Designing a minibinder against dihydroneopterin aldolase

Let's begin with a proline. It sits in a strand on the surface of our target, bacterial 7,8-dihydroneopterin aldolase, offering a rigid, nonpolar ring for a binder to lean on. Our candidate is a 77-residue minibinder. Everything I say about its structure and binding comes from computed predictions, with nothing measured.

Here is the target: MDTRDDIGHIRLSGITAIGHHGVLDSEKQNGQPFVVDVDLSVPLETRSDQLSDTVNYAVLAQGVVEEIQGEPVDLIETLAGRIADRCLAAAGTTPSVGQAVEVTVHKPHAPVGVTLSDVAIVIRRNRTCQ

And here is the starting binder: MFLWFLYFDEDGKRRFARIEAESLEELKEKARAFVRENPNAKLLLSSKNARSIKGRPVRRLNGNLTPEEARAYIESL

Predicted structure:
């Protein structure tokens, strides 16, 4: 059984880059802005003041940008899943306890054929422990 | 060919602009005008977008050029 730790939230908002995800040829060819928000729930060590004892949010943000800029997929649900997995992997450590991530992927300029302000997908993914 | 910019409007809201042109000369002219009017705009560039403009990948761009880097990139066109 796991031990209890302080559960904290690392929140990154508005991570922005050009990606080429989408079902349309124009989306794959031209790209568009993607905006990503991450809320990562992890046990936090608050007493050691050691970078090695926490999740490096700079590494986390860079990983999200790499996923946006990576191999195109058709659906933002798929991109969101990749980002969630990347974030959970960055949280690392075994045994994993209480780790979860909420990822929001926005396509503010999605070519959907009707007037709207935004398209977004939100997923929540828990890391299962042993 | 086109360029994506990220800027903030008068209310501080995040906005995106797509500058599109049929020639490199037109693209450069429109981009210069845009950054003059929006001095804090960042250029959002992917390797694929850069290749479509110059015909080759742009090395070491992470996709988000600072306003200073964006102006230098525009002048390099």
């Amino acid at each position: 059984m796991d031990t209890r730790d302080d559960i904290g939230h690392i929140r990154l908002s508005g991570i922005t880059a050009i990606g080429h995800h989408g079902v349309l040829d124009s989306e794959k060819q031209n790209g568009q802005p993607f905006v990503v928000d991450v809320d990562l729930s992890v046990p936090l060590e608050t007493r050691s003041d050691q970078l090695s004892d926490t999740v490096n949010y700079a590494v986390l943000a860079q990983g999200v940008v790499e996923e946006i800029q990576g191999e195109p997929v058709d659906l933002i649900e798929t991109l969101a899943g990749r980002i969630a997995d990347r974030c959970l992997a960055a949280a690392g450590t075994t045994p994993s306890v209480g780790q979860a991530v909420e990822v929001t992927v926005h396509k503010p300029h999605a070519p959907v054929g009707v007037t709207l302000s935004d398209v977004a997908i939100v997923i929540r993914r828990n890391r299962t422990c042993q | 060919m086109f360029l994506w910019f990220l800027y903030f409007d008068e209310d501080g809201k995040r906005r995106f602009a797509r500058i599109e042109a049929e020639s490199l000369e037109e693209l450069k002219e429109k981009a210069r005008a845009f950054v003059r009017e929006n001095p804090n705009a960042k250029l959002l560039l992917s390797s694929k977008n850069a290749r479509s403009i110059k015909g080759r990948p742009v090395r070491r761009l992470n996709g988000n050029l600072t306003p200073e880097e964006a102006r230098a990139y525009i002048e390099s066109l």

That proline is the target's Pro33. The binder's Trp4, Phe16 and Leu44 gather around it, with Trp4 and Leu44 also resting on the target's Ile18. Each variant is built from, and compared with, the best design so far, which I'll call the incumbent.

We start with R18M, N49S and N64G. This variant is predicted to bind far less strongly. In the incumbent, the binder's Arg18 has no steady contact, Asn49 grazes the target's Asn30, and Asn64 hydrogen-bonds to the backbone of the target's Thr16. Glycine cannot offer a side-chain bond, but the variant has no reliable placement, and we cannot single out one edit.

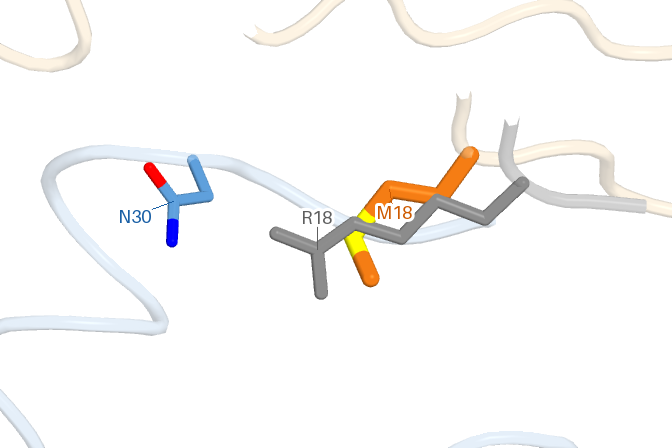
R18M, laid onto the earlier pose near the target's Asn30, with the old side chain gray, the new one orange and target residues blue. Each close-up shows one of several predicted models, with close polar atoms joined by dashes; some don't hold up in repeat predictions, and the text doesn't count them.

Next is F16L alone. The model says it greatly weakens the interface. The binder's Phe16, on its second strand, spreads across the target's Thr16, Pro33, Val35, Pro108 and His109. With leucine, the binder finds no convincing position, suggesting that this design depends on the broad aromatic ring.

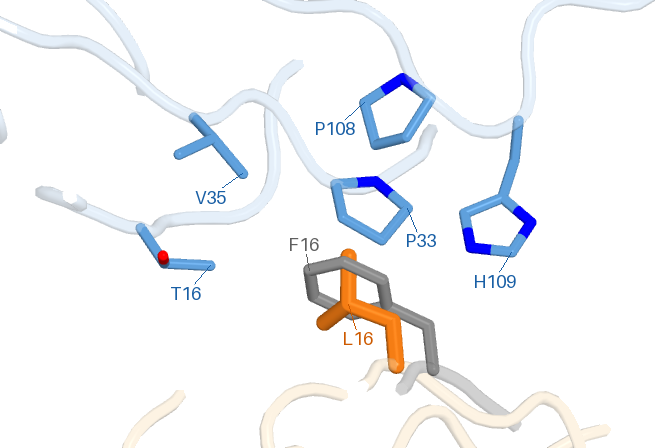
F16L beside the target's Thr16, Pro33, Val35, Pro108 and His109.

If the binder undergoes R14L and L44V, the complex is predicted to form much less readily. The binder's Arg14 only brushes the target's Gly14 and Val35, while Leu44, on the third strand, presses against Ile18 and Pro33. Valine may be too short to reach them, though the docking is uncertain and either edit could be responsible.

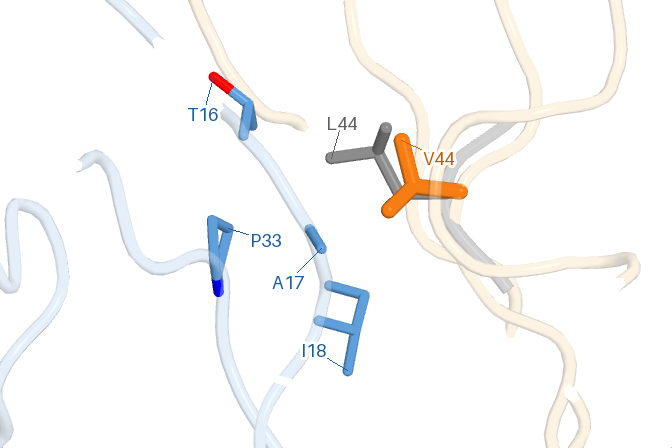
L44V, laid onto the earlier pose, with the target's Thr16, Ala17, Ile18 and Pro33.

Now take F16H, S46F and K48Q. The expected effect on affinity is strongly detrimental, and no dependable complex emerges. The binder's Phe16 becomes more polar, and Ser46, against the target's Ile18, becomes bulky. We also replace Lys48, which lies along the target's His20 and hydrogen-bonds to the backbone of Lys28. Any of these could matter.

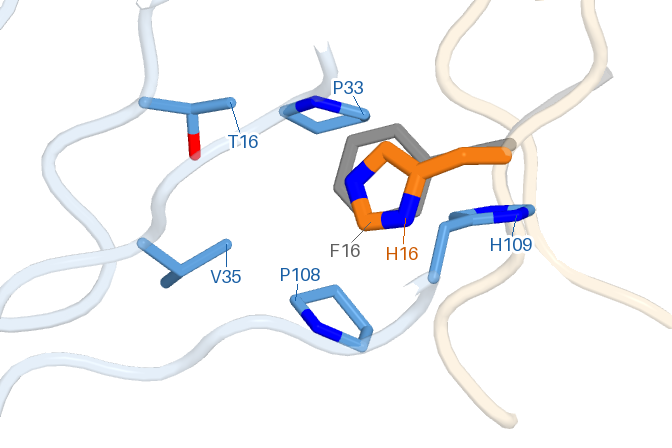
F16H among the target's Thr16, Pro33, Val35, Pro108 and His109.

With R14N in place, the modelled binder plausibly binds much worse. Its position on the target becomes uncertain, although Arg14 has only glancing contact with the target's Gly14 and Val35. Those contacts don't explain so large a loss.

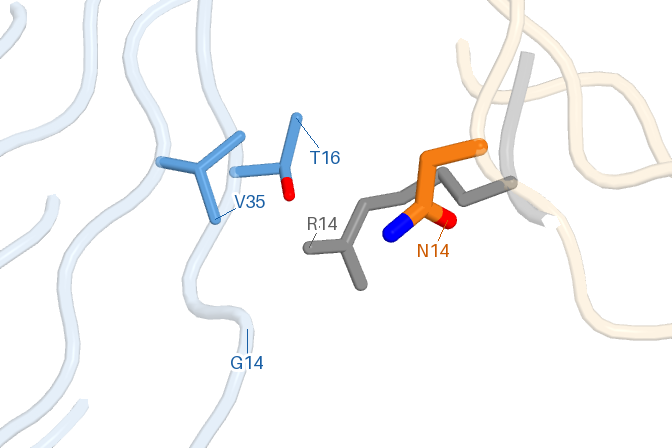
R14N, laid onto the earlier pose, near the target's Gly14, Thr16 and Val35.

Let's look at R14Y, G63Q and N64L, which are predicted to impair binding severely. Besides losing Arg14 again, the binder gains a side chain at Gly63, which skims the target's Gln69, and gives up the amide that Asn64 uses to bond to the target's Thr16. No trustworthy arrangement remains to help us separate these effects.

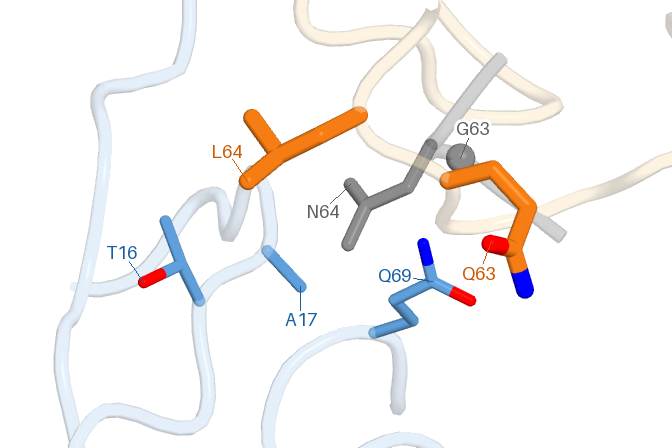
N64L and G63Q with the target's Thr16, Ala17 and Gln69.

The R14P variant is predicted to bind less strongly, and again its placement is unresolved. Proline generally suits a strand poorly, yet the loss is milder than with asparagine. The light contacts of Arg14 cannot tell us why.

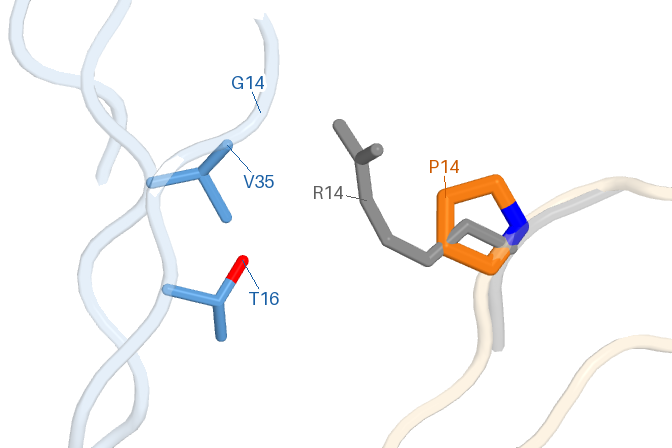
R14P near the target's Gly14, Thr16 and Val35.

Now we combine F16L, L44D and K48H. The model says they weaken the interface drastically, leaving no credible complex. F16L is already costly alone. Aspartate at binder position 44 would also put a charge against the target's nonpolar Ile18 and Pro33, and histidine may not reach the backbone that Lys48 bonds to.

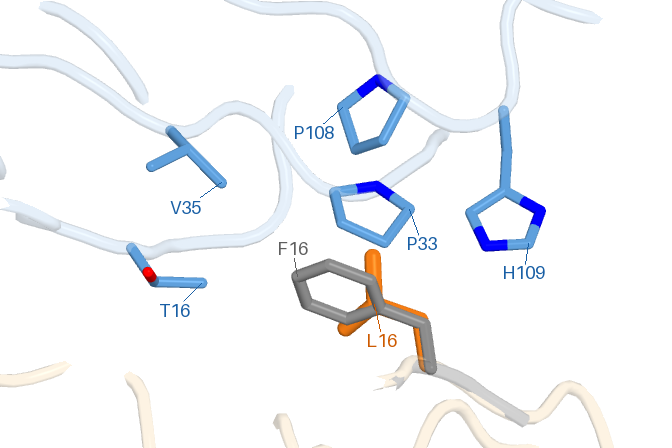
F16L, laid onto the earlier pose, facing the target's Thr16, Pro33, Val35, Pro108 and His109.

If the binder undergoes F16L and S46D, the complex is predicted to form more readily. Leu16 covers less than phenylalanine, keeping the target's Pro33 and His109. But where the binder's Ser46 rested on Ile18, the loop residue Asp46 also lies against the target's His20 and hydrogen-bonds to it. Elsewhere, Trp4 leaves the target's Gln32, and Asn62 loses its backbone bond to the target's Gln69.

Remember that F16L alone fares badly. S46D is the only difference here, so I infer that pairing a carboxylate with the histidine more than compensates. Whether leucine itself helps remains unknown. Both edits enter the incumbent.

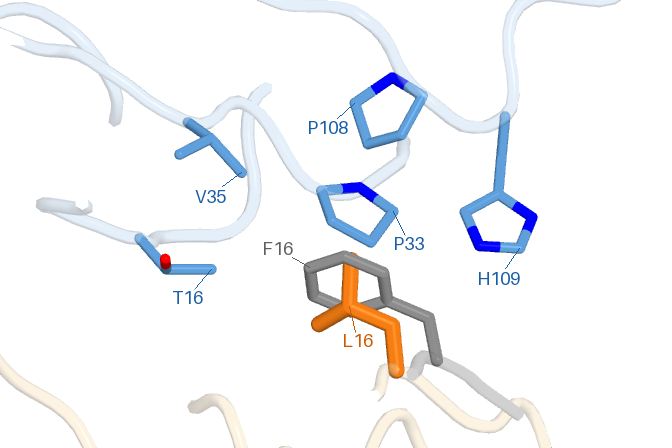
F16L with the target's Thr16, Pro33, Val35, Pro108 and His109.

From there we try L16V. The expected effect on affinity is detrimental. Valine still meets the target's Pro33 and His109, and the binder's Trp4 regains Gln32, so no lost partner explains it. Perhaps the shorter side chain fills the space less snugly.

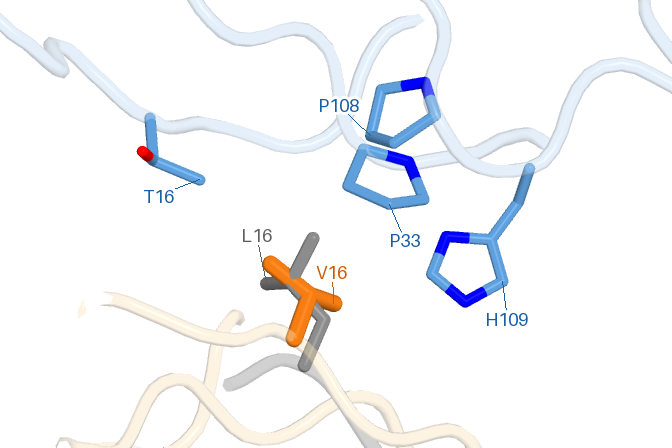
L16V beside the target's Thr16, Pro33, Pro108 and His109.

With L6M, L45V and S52K in place, the modelled binder plausibly binds better. Neither Leu6 nor Ser52 has a steady partner beforehand. Now Met6, on the first strand, settles on the target's Thr16, and Lys52, on the second helix, hydrogen-bonds to the backbone of the target's Gln29. Val45 grazes Gln69, as leucine did, and also Ile18, while the binder's Arg14 comes to rest on Val35. Long, flexible side chains seem to extend the interface, though no edit can claim the credit alone. We carry all three forward.

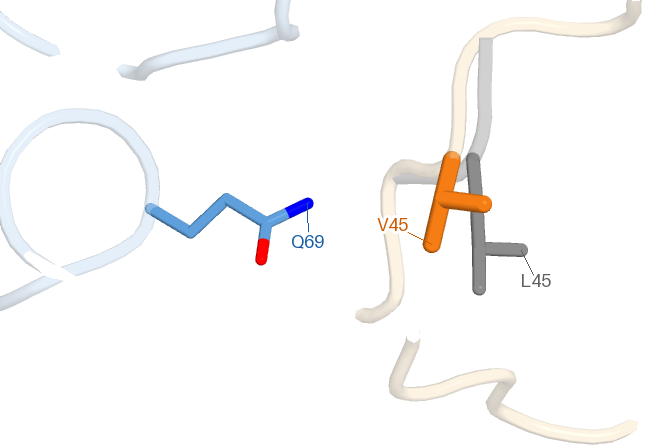
L45V near the target's Gln69.

Consider L44F, which is predicted to impair binding heavily. The binder's Leu44 now nestles against the target's Thr16, Ile18 and Pro33, and with phenylalanine we get no reliable complex. Together with the valine and aspartate variants, this suggests a spot sized for a medium nonpolar side chain, though only this edit is tested alone.

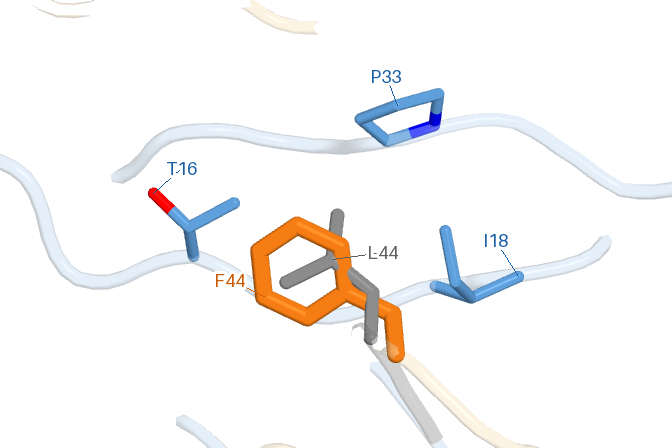
L44F against the target's Thr16, Ile18 and Pro33.

The L61Q variant is expected to bind less strongly. Leu61, in a binder loop, lies against the target's Gln62 and makes a backbone hydrogen bond to it. Glutamine keeps neither interaction and merely brushes Gln69, and the binder's Lys52 loses its bond to Gln29. Leucine may help hold the loop in position.

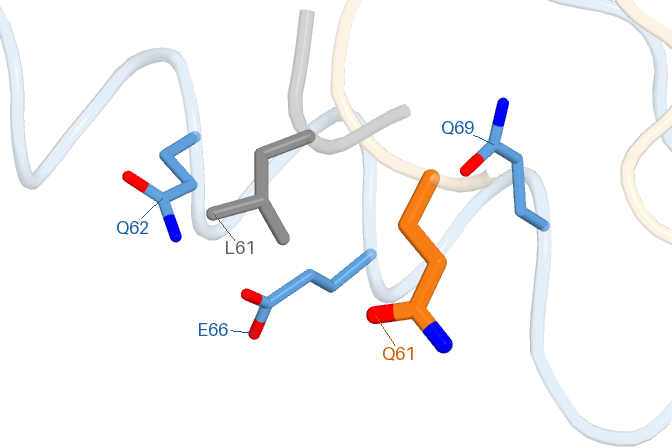
L61Q with the target's Gln62, Glu66 and Gln69.

Then comes V58I, and the model says it weakens the interface. Neither valine nor isoleucine at this binder loop position touches the target steadily, so the contacts offer no explanation.

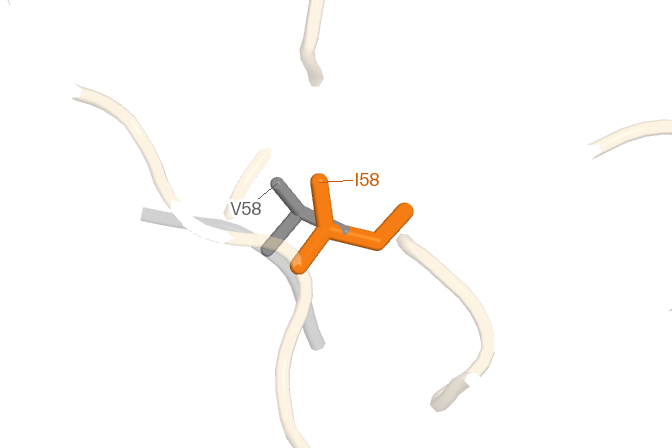
V58I, with no target residue close enough to draw.

If the binder undergoes K54S, the complex is predicted to form more readily. This position on the second helix has no steady target contact before or after. The effect might come through the binder's shape or charge, but that is a guess. Ser54 joins the incumbent.

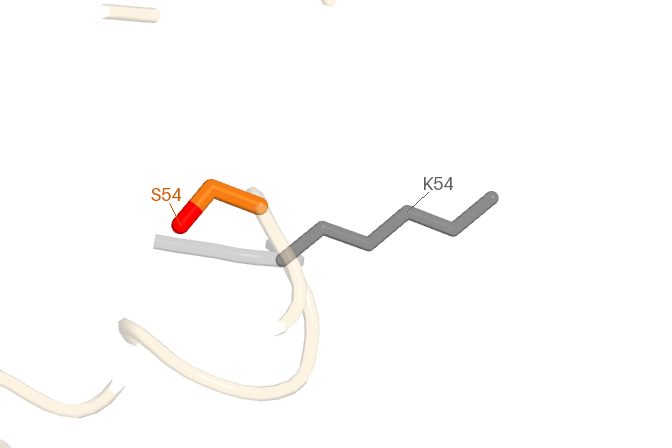
K54S, with no target residue near enough to show.

Next we have L44E, K48Y and L61R. The expected effect on affinity is strongly detrimental, with no believable docking. The binder's Leu44 trades a nonpolar fit for a charge, and the amine of Lys48 is no longer there to bond to the target's Lys28 backbone. Leu61, which by now only skims the target's Gln62 and Val65, becomes charged too. We cannot apportion the loss.

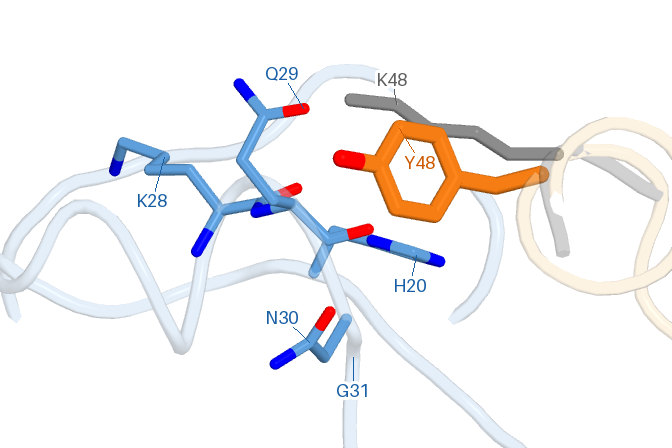
K48Y, laid onto the earlier pose, near the target's His20, Lys28, Gln29, Asn30 and Gly31.

With L16W in place, the modelled binder plausibly binds much worse. Tryptophan keeps the target's Pro33 and His109 and adds Val35 and Pro108. The binder's Trp4 regains Gln32, while Arg14 loses its hold on Val35. The large ring may crowd its neighbours, so touching more of the target need not mean fitting it better.

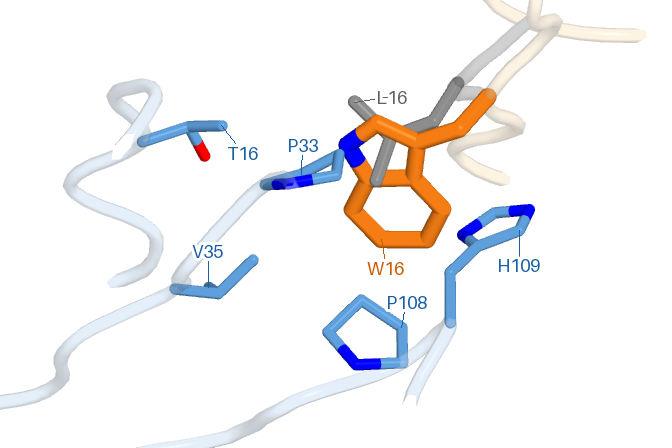
L16W among the target's Thr16, Pro33, Val35, Pro108 and His109.

Let's look at L16E, K52N and N62H, which are predicted to impair binding sharply. Glu16 keeps the target's Pro33 but loses His109, and the shorter Asn52 makes no bond to Gln29. The binder's His62 grazes the target's Gln62 where asparagine grazed Val65, and Arg14 slips off Val35. A charge against proline and a missing hydrogen bond are both reasonable suspects.

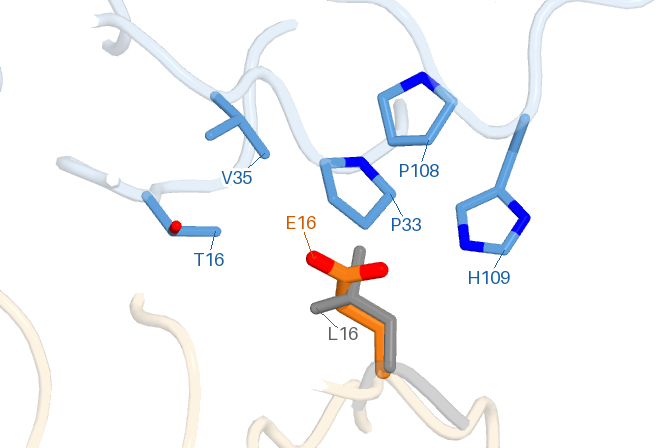
L16E with the target's Thr16, Pro33, Val35, Pro108 and His109.

The best design is therefore the K54S variant, carrying L6M, F16L, L45V, S46D, S52K and K54S. It is predicted to bind far better than the start, and its modelled interface is confident.

Here is its sequence: MFLWFMYFDEDGKRRLARIEAESLEELKEKARAFVRENPNAKLLVDSKNARKISGRPVRRLNGNLTPEEARAYIESL

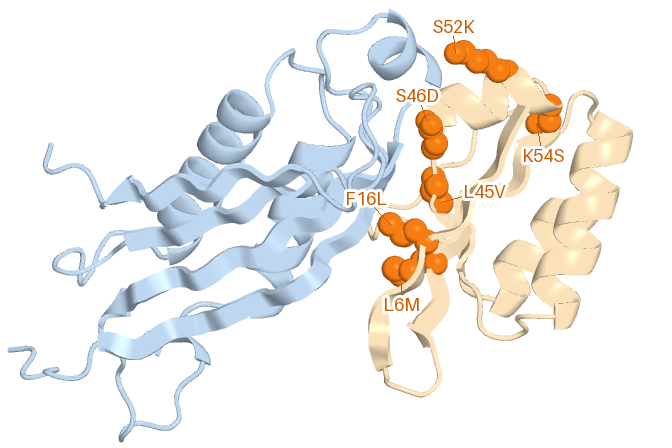
The whole final complex, with the target pale blue, the binder pale orange and side chains that differ from the start as orange spheres.

So what does this target want? The predictions favor a close nonpolar fit over its Thr16, Ile18, Pro33 and His109, supplied by the binder's Trp4, Met6, Leu16 and Leu44. Position 44 does best with leucine. So does position 16 among the residues tried alongside Asp46, although with Ser46 it does better as phenylalanine.

Around that centre, the predictions favor aspartate at binder position 46 to pair with the target's His20, and lysines at 48 and 52 to reach the backbone of its Lys28 and Gln29. The binder's Phe2 and Arg14 line the edges, on the target's Asn30 and Val35. The predictions also favor keeping Val58, Ser54 and Leu61, despite little or no contact. What they discourage is replacing Arg14, or putting charged, undersized or oversized side chains at binder positions 16 and 44, where they face that proline.